Val114 of the target, a DUF5615 domain-containing protein from Candidatus Roizmanbacteria, sits on a strand near the end of the chain. In the starting design, a nanobody laid its CDR3 loop along this strand, hydrogen-bonding to the valine's backbone and packing against its side chain. Every complex described here was modelled, so structures and binding outcomes alike are predictions, not measurements.

The target sequence: MKFLVDENIPHSLIAFFIEKNYEILDVKNSKYHQANDEELSDLSVKENYIIITFDKDFLGIKKKQKQLRCIILNLSTLDVDYLKSYLEILFKKHKNILEKNNFLIFCKRDELVVF

The starting nanobody: QVQLQESGGGLVQAGGSLRLSCAASGGTISRYNVAWFRQAPGKAREFAAGITSTGGTTDYEDSVKGRFTISRDNAKNTMYLQMNSLKPEDTAVYYCAARQIEGNVRIYNPDFYDYWGKGTQVTVSS

A model of the two together, with the target as the first chain:
Amino acid sequence: MKFLVDENIPHSLIAFFIEKNYEILDVKNSKYHQANDEELSDLSVKENYIIITFDKDFLGIKKKQKQLRCIILNLSTLDVDYLKSYLEILFKKHKNILEKNNFLIFCKRDELVVF
Amino acid sequence: QVQLQESGGGLVQAGGSLRLSCAASGGTISRYNVAWFRQAPGKAREFAAGITSTGGTTDYEDSVKGRFTISRDNAKNTMYLQMNSLKPEDTAVYYCAARQIEGNVRIYNPDFYDYWGKGTQVTVSS
């Protein structure tokens, strides 16, 4: 799986993706560091990335871009240890969702909502 | 592998009621997230109502909220959709669908349901 991590994701969370041996595009440290959400969405579909973001605006983008694959972290925390543990469980328990051609997962502490 | 069969569709006048049934075999429906999807002519298959396996949490598409009620009878291995105050825009093929999933997960995207019935037609005349 290939991931696109937008600029608002803590840099220390990137270690989770490296430890899992995932290909990652760290937007903040790339030539795309000033790309808007629509540009990131187009890139992700073209290059087959899953977007990881805190930005709820991707809910609206999903309506326009049916092929978008996106995880929105709506967890009310920036605690990196919590975020890593959450993603570890998500990837372990819901791997078959992540393998689909299109999805948006809206992550809450006690619930997932899949579009 | 679970198999699903809808029944109870038909023709009804606006303001009327129907009860759809979705009988499951080859698996225990209480272990599944179950949902009703509907497909109007020329439109995509869209979520109408769902009930989660864990805790039995129900959810409804806004246009049917207050008129439709999803329920599950685990003893009969059957899911139901009670449809009241039917409108012509409720005309569609109704599909039951199931997915086994861990945790509290709501799923609106039909691509994530593994098991489907053949569908039952509901036609609401004015």
């Amino acid at each position: 799986m290939k991931f696109l991590v937008d600029e608002n994701i803590p840099h220390s969370l990137i270690a989770f993706f490296i430890e899992k041996n995932y290909e990652i595009l760290d937007v903040k440290n790339s030539k795309y560091h000033q790309a808007n959400d629509e540009e990131l969405s187009d890139l992700s579909v073209k290059e087959n990335y899953i977007i990881i973001t805190f930005d709820k605006d991707f809910l609206g983008i999903k309506k326009k871009q049916k092929q978008l694959r996106c995880i929105i972290l709506n967890l009310s925390t920036l605690d990196v240890d919590y975020l890593k543990s959450y993603l570890e469980i998500l990837f372990k328990k819901h791997k078959n969702i992540l393998e689909k051609n299109n999805f948006l997962i809206f992550c809450k502490r006690d619930e997932l909502v899949v579009f | 592998q679970v198999q699903l069969q809808e029944s109870g569709g038909g023709l009804v006048q606006a303001g009327g009621s129907l009860r759809l049934s979705c009988a499951a075999s080859g698996g225990t429906i209480s272990r599944y997230n179950v949902a009703w999807f509907r497909q109007a002519p020329g439109k995509a298959r869209e979520f109408a109502a769902g009930i989660t396996s864990t805790g039995g949490t129900t959810d409804y598409e806004d246009s049917v909220k207050g008129r439709f009620t999803i329920s599950r009878d685990n003893a009969k291995n059957t899911m139901y959709l009670q449809m009241n105050s039917l409108k012509p825009e409720d005309t569609a093929v109704y599909y039951c669908a199931a997915r086994q999933i861990e945790g509290n997960v709501r799923i609106y995207n039909p691509d994530f349901y593994d098991y489907w019935g053949k569908g039952t037609q509901v036609t609401v005349s004015s």

Residues are numbered sequentially along each chain, not by an antibody scheme. Every substitution was in the binder, and each candidate was built on and compared with the reference, the best design up to that point.

The first candidate, R99I, replaced a CDR3 arginine that hydrogen-bonded to the target's Asn96. It was a predicted gain and became the reference. Ile99 made no lasting contact, but the binder's Ile101 now reached the target's Ile97, while its Arg106 lost touch with Val113. The isoleucine may have helped indirectly, by shaping the loop.

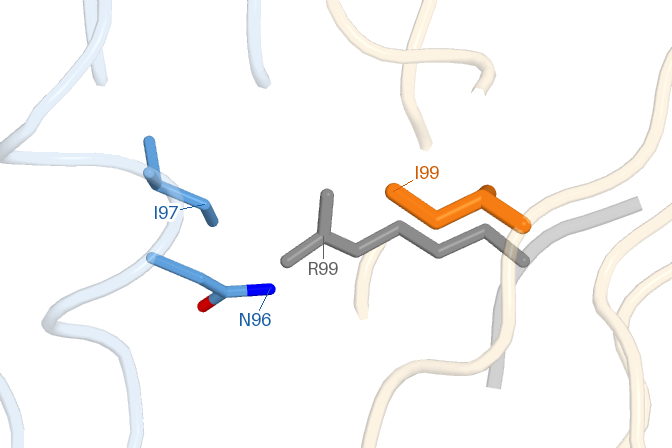
R99I near the target's Asn96 and Ile97, with the old side chain in gray, the new one in orange and target residues in blue. These views use one predicted model apiece and draw its polar contacts as dashes; a bond that most other predictions lack is treated as absent in the text.

V105P altered a valine that rested against the target's Leu112. Predicted affinity was lower. The binder took up a different pose, in which Pro105 had no stable contact. Proline restricts the backbone and lacks an amide hydrogen, so it probably suited this strand-like stretch poorly.

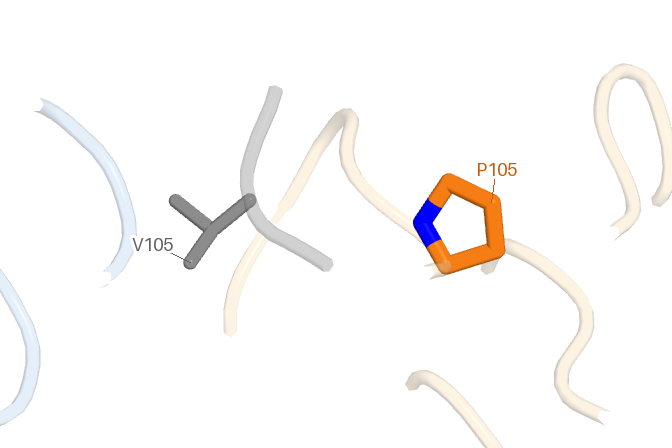
V105P, with the earlier binder superimposed on the candidate's pose and no target residue near enough to draw.

I101L+N109F changed an isoleucine that touched the target's His94 and Ile97, and an asparagine that hydrogen-bonded to its Asn102 and the backbone of Phe115, also packing against that residue. The pair was predicted to be severely damaging. The model could not place the binder with confidence. Phenylalanine cannot make the asparagine's side-chain hydrogen bonds, although either substitution could have been responsible.

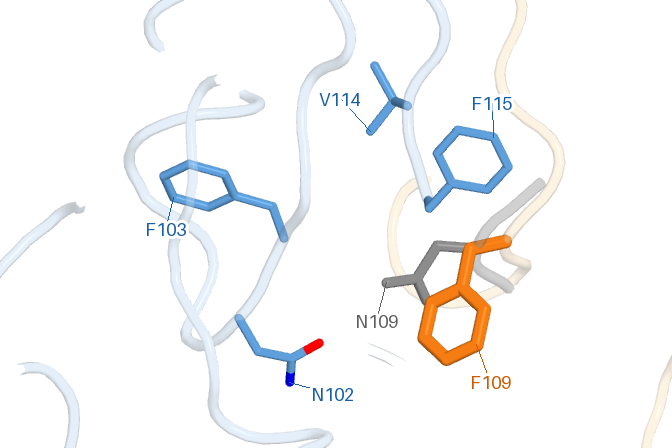
N109F beside the target's Asn102, Phe103, Val114 and Phe115.

S53R+Y108F combined a CDR2 serine that had no regular contact with a tyrosine that lay against the target's Val113 and Phe115 and paired with the Val114 backbone. This was a better predicted binder, and both substitutions were carried forward. Phe108 kept all those interactions, Arg53 made none, and the binder's Arg106 regained its contact with Val113. The hydroxyl seemed unnecessary on this nonpolar patch, but the gain cannot be assigned to either change.

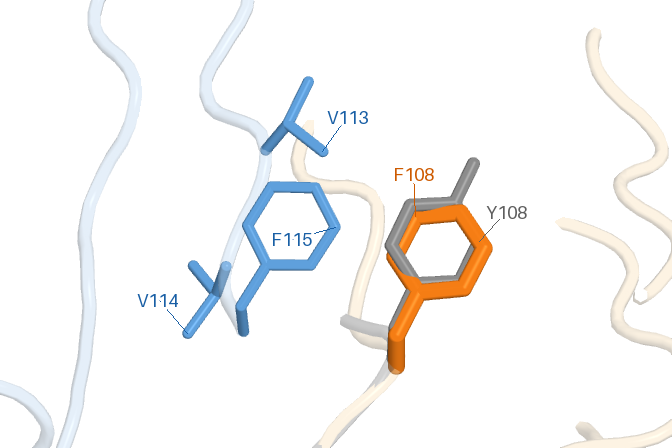
Y108F with the target's Val113, Val114 and Phe115.

In N104D+V105W, the valine on the target's Leu112 was changed along with an asparagine that touched Glu111 and hydrogen-bonded to the backbones of Asp110 and Leu112. The result was a large predicted loss. Trp105 spread across the target's Leu90, His94, Ile97, Leu112 and Val114, and salt bridges formed to its Lys93 and Lys100, but Asp104 came away from the strand. The bulky ring may have displaced the loop, or the target's two acidic residues may have repelled the aspartate. The extra contacts evidently did not compensate.

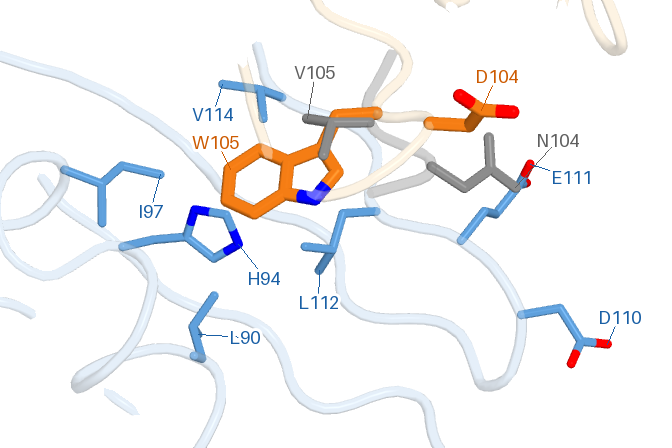
N104D+V105W among the target's Leu90, His94, Ile97, Asp110, Glu111, Leu112 and Val114.

V105K put lysine in place of the same valine on the target's Leu112. By the model, this candidate was far less likely to bind. No reliable pose emerged, plausibly because a long, charged side chain fits badly against a largely hydrophobic surface.

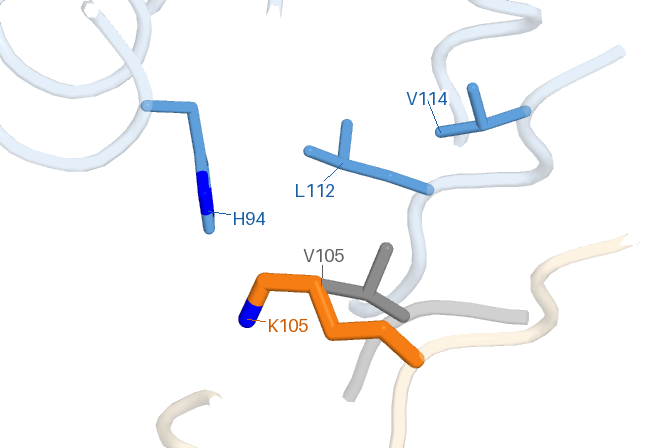
V105K, superimposed on the reference pose, near the target's His94, Leu112 and Val114.

N104R replaced the asparagine that engaged the target's Asp110, Glu111 and Leu112. It was predicted to be tolerated, with no clear change, and the reference stayed. Arg104 gave up the hydrogen bond to Asp110 but kept the Glu111 packing and the backbone bond to Leu112, while the binder's Arg106 stopped packing against Glu111. The backbone seemed to matter more here than the asparagine's side chain.

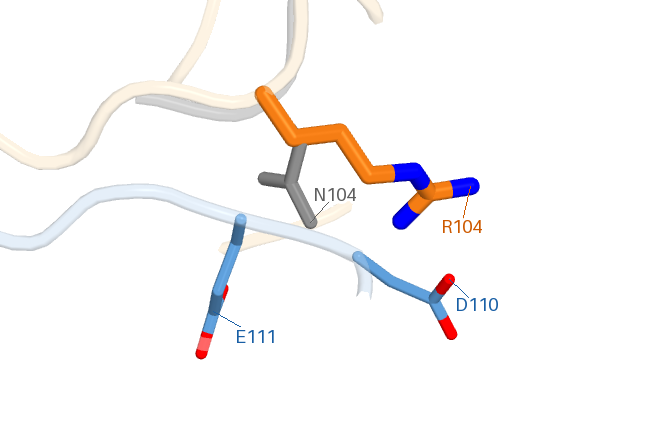
N104R next to the target's Asp110 and Glu111.

I107V shortened an isoleucine that sat against the target's Val114. Predicted affinity was essentially unchanged, and the substitution was not kept. Valine held the same contact, although the binder's Ile101 slipped off the target's His94. Either branched side chain apparently covered Val114 well enough.

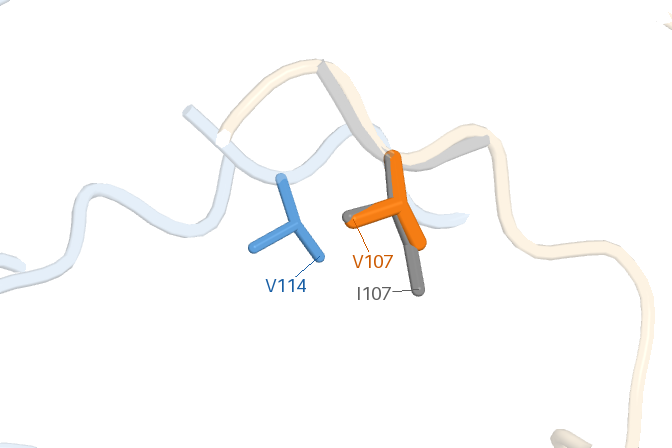
I107V against the target's Val114.

R106Y+I107F changed that isoleucine together with a well-connected arginine. The binder's Arg106 formed a salt bridge with the target's Glu111, packed against Glu111 and Val113, lay near the like-charged Lys108, and paired with the backbones of Leu112 and Val114. The candidate was a much poorer predicted binder. It moved to another pose, with Phe107 on the target's Tyr82, Ser85, Tyr86 and Ile89, and Tyr106 only grazing Tyr82. Losing the salt bridge, crowding the strand, or both could have undone the pairing.

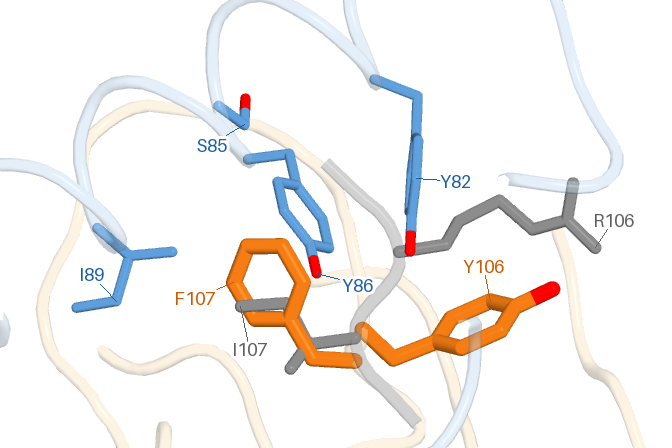
R106Y+I107F by the target's Tyr82, Ser85, Tyr86 and Ile89, with the earlier binder superimposed on the candidate's pose.

I101V trimmed the isoleucine touching the target's His94 and Ile97. This brought a predicted loss. Val101 held neither contact, probably because it was too short to reach these helix residues.

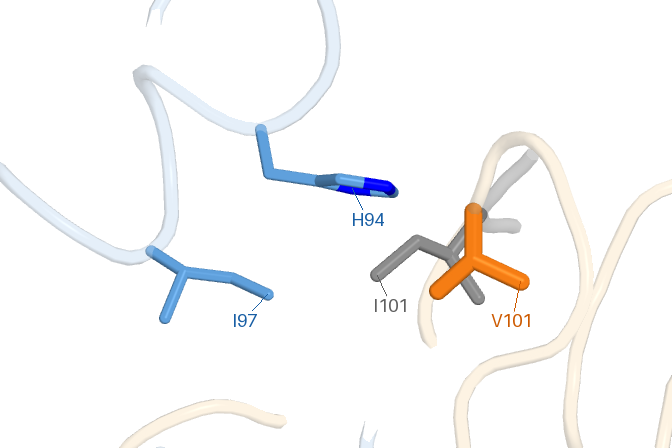
I101V near the target's His94 and Ile97.

D111Y replaced an aspartate that hydrogen-bonded to the target's Asn102 and made a backbone hydrogen bond to its Lys100. The model rated this candidate less likely to bind. Tyr111 packed against both residues without either bond, and the binder's Asn109 also lost its bond to Asn102. Ring packing appeared to be a poor exchange for this small polar network.

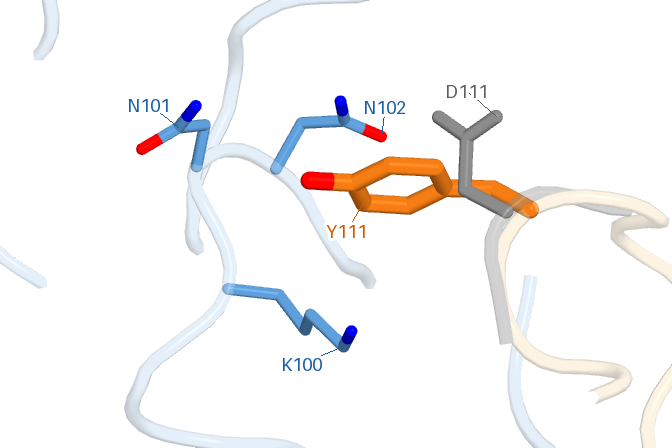
D111Y with the target's Lys100, Asn101 and Asn102.

V105I+F112S enlarged the valine on the target's Leu112 and removed a phenylalanine that lay against its Ile97, Lys100, Phe103 and Val114. The combination was predicted to be advantageous and became the reference. Ile105 added a contact with the target's His94, while Ser112 only brushed Lys100 and Val114. The binder's Gln100 gained a backbone hydrogen bond to the target's Asn96, and its Asp114 gained a salt bridge to Lys100. Meanwhile, its Ile101 left the helix and its Arg106 left Val113. The loop seemed to have resettled, trading packing for polar contacts.

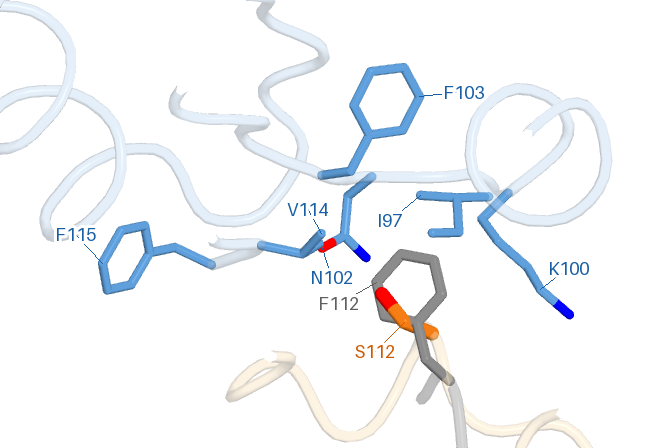
F112S amid the target's Ile97, Lys100, Asn102, Phe103, Val114 and Phe115.

I105V restored valine where isoleucine had been touching the target's His94 and Leu112. Predicted affinity was higher, making this the new reference. Val105 contacted only Leu112, so the smaller residue presumably fitted more comfortably. The reversal also isolated F112S as the source of the preceding gain, perhaps because removing the ring let the loop settle.

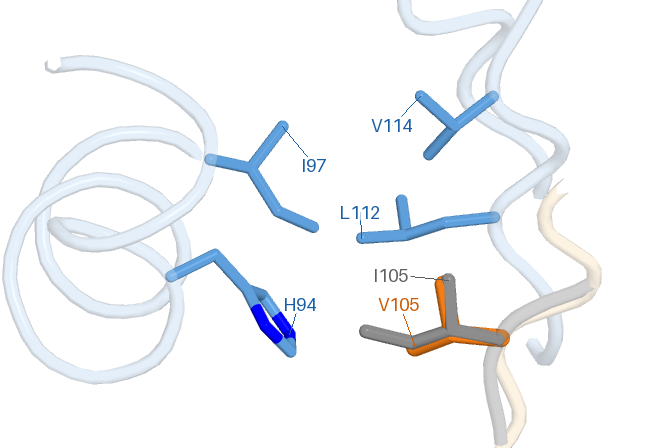
I105V with the target's His94, Ile97, Leu112 and Val114.

N104Y swapped out the asparagine alongside the target's Asp110, Glu111 and Leu112. It was predicted to be neutral and was not adopted. Like arginine, tyrosine lost the Asp110 bond but preserved the Glu111 packing and the Leu112 backbone bond, again suggesting that the pairing was what counted.

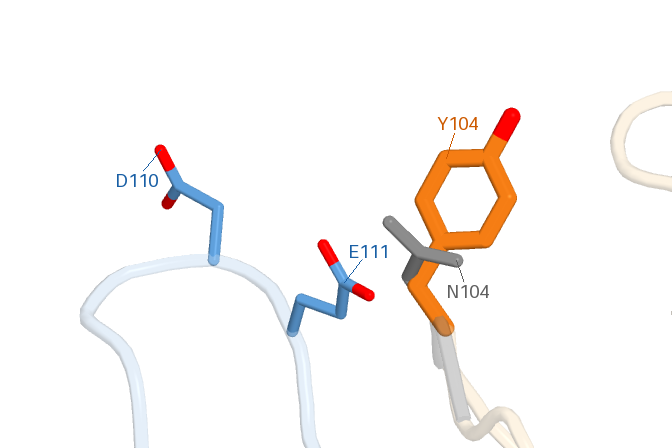
N104Y beside the target's Asp110 and Glu111.

N109Y replaced the asparagine that hydrogen-bonded to the target's Asn102 and the Phe115 backbone. The predicted loss was large. Tyr109 packed against both residues and still bonded to Asn102, but the bond to the Phe115 backbone was gone. That bond may anchor the end of the strand, which would also fit the earlier result with I101L+N109F.

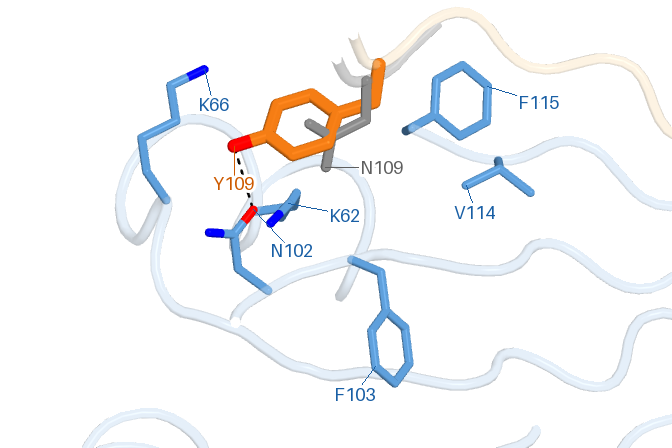
N109Y among the target's Lys62, Lys66, Asn102, Phe103, Val114 and Phe115.

The best design overall carried S53R+R99I+Y108F+F112S. It was a far better predicted binder than the starting nanobody, with a confidently modelled interface.

Its sequence: QVQLQESGGGLVQAGGSLRLSCAASGGTISRYNVAWFRQAPGKAREFAAGITRTGGTTDYEDSVKGRFTISRDNAKNTMYLQMNSLKPEDTAVYYCAAIQIEGNVRIFNPDSYDYWGKGTQVTVSS

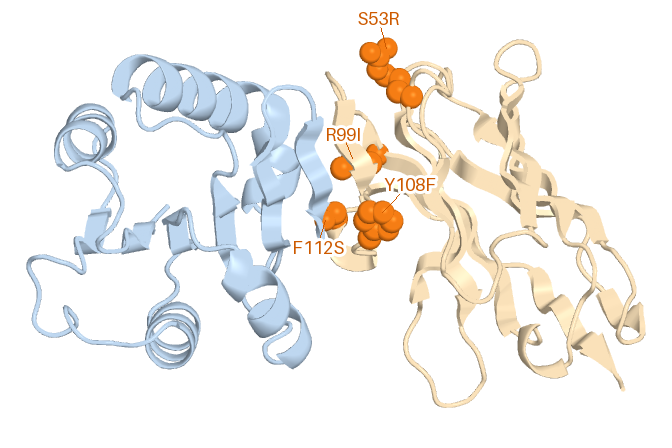
The final complex, with the target in pale blue, the binder in pale orange and the side chains that differ from the start as orange spheres.

For this target, the predictions favor a CDR3 whose positions 104, 106 and 108 pair with the backbone of the target's Leu112 and Val114. Along that stretch, they favor valine at 105 on Leu112, isoleucine or valine at 107 on Val114, and an aromatic ring at 108 over Val113 and Phe115. Arginine at 106, never changed alone, supplies a salt bridge to the target's Glu111, while 104 accepts asparagine, arginine or tyrosine.

Beyond the strand, the model prefers the binder's small polar Asn109 and Asp111 facing the target's Asn102, with Asn109 also bonding to the Phe115 backbone. It favors serine over phenylalanine at binder position 112, isoleucine over arginine at 99 and, at least with Phe112 present, isoleucine over valine at 101. The predictions argue against proline, lysine or extra bulk at 105, and against aromatic rings at 109 or 111. Added packing never made up for a disrupted strand pairing or polar network in these models.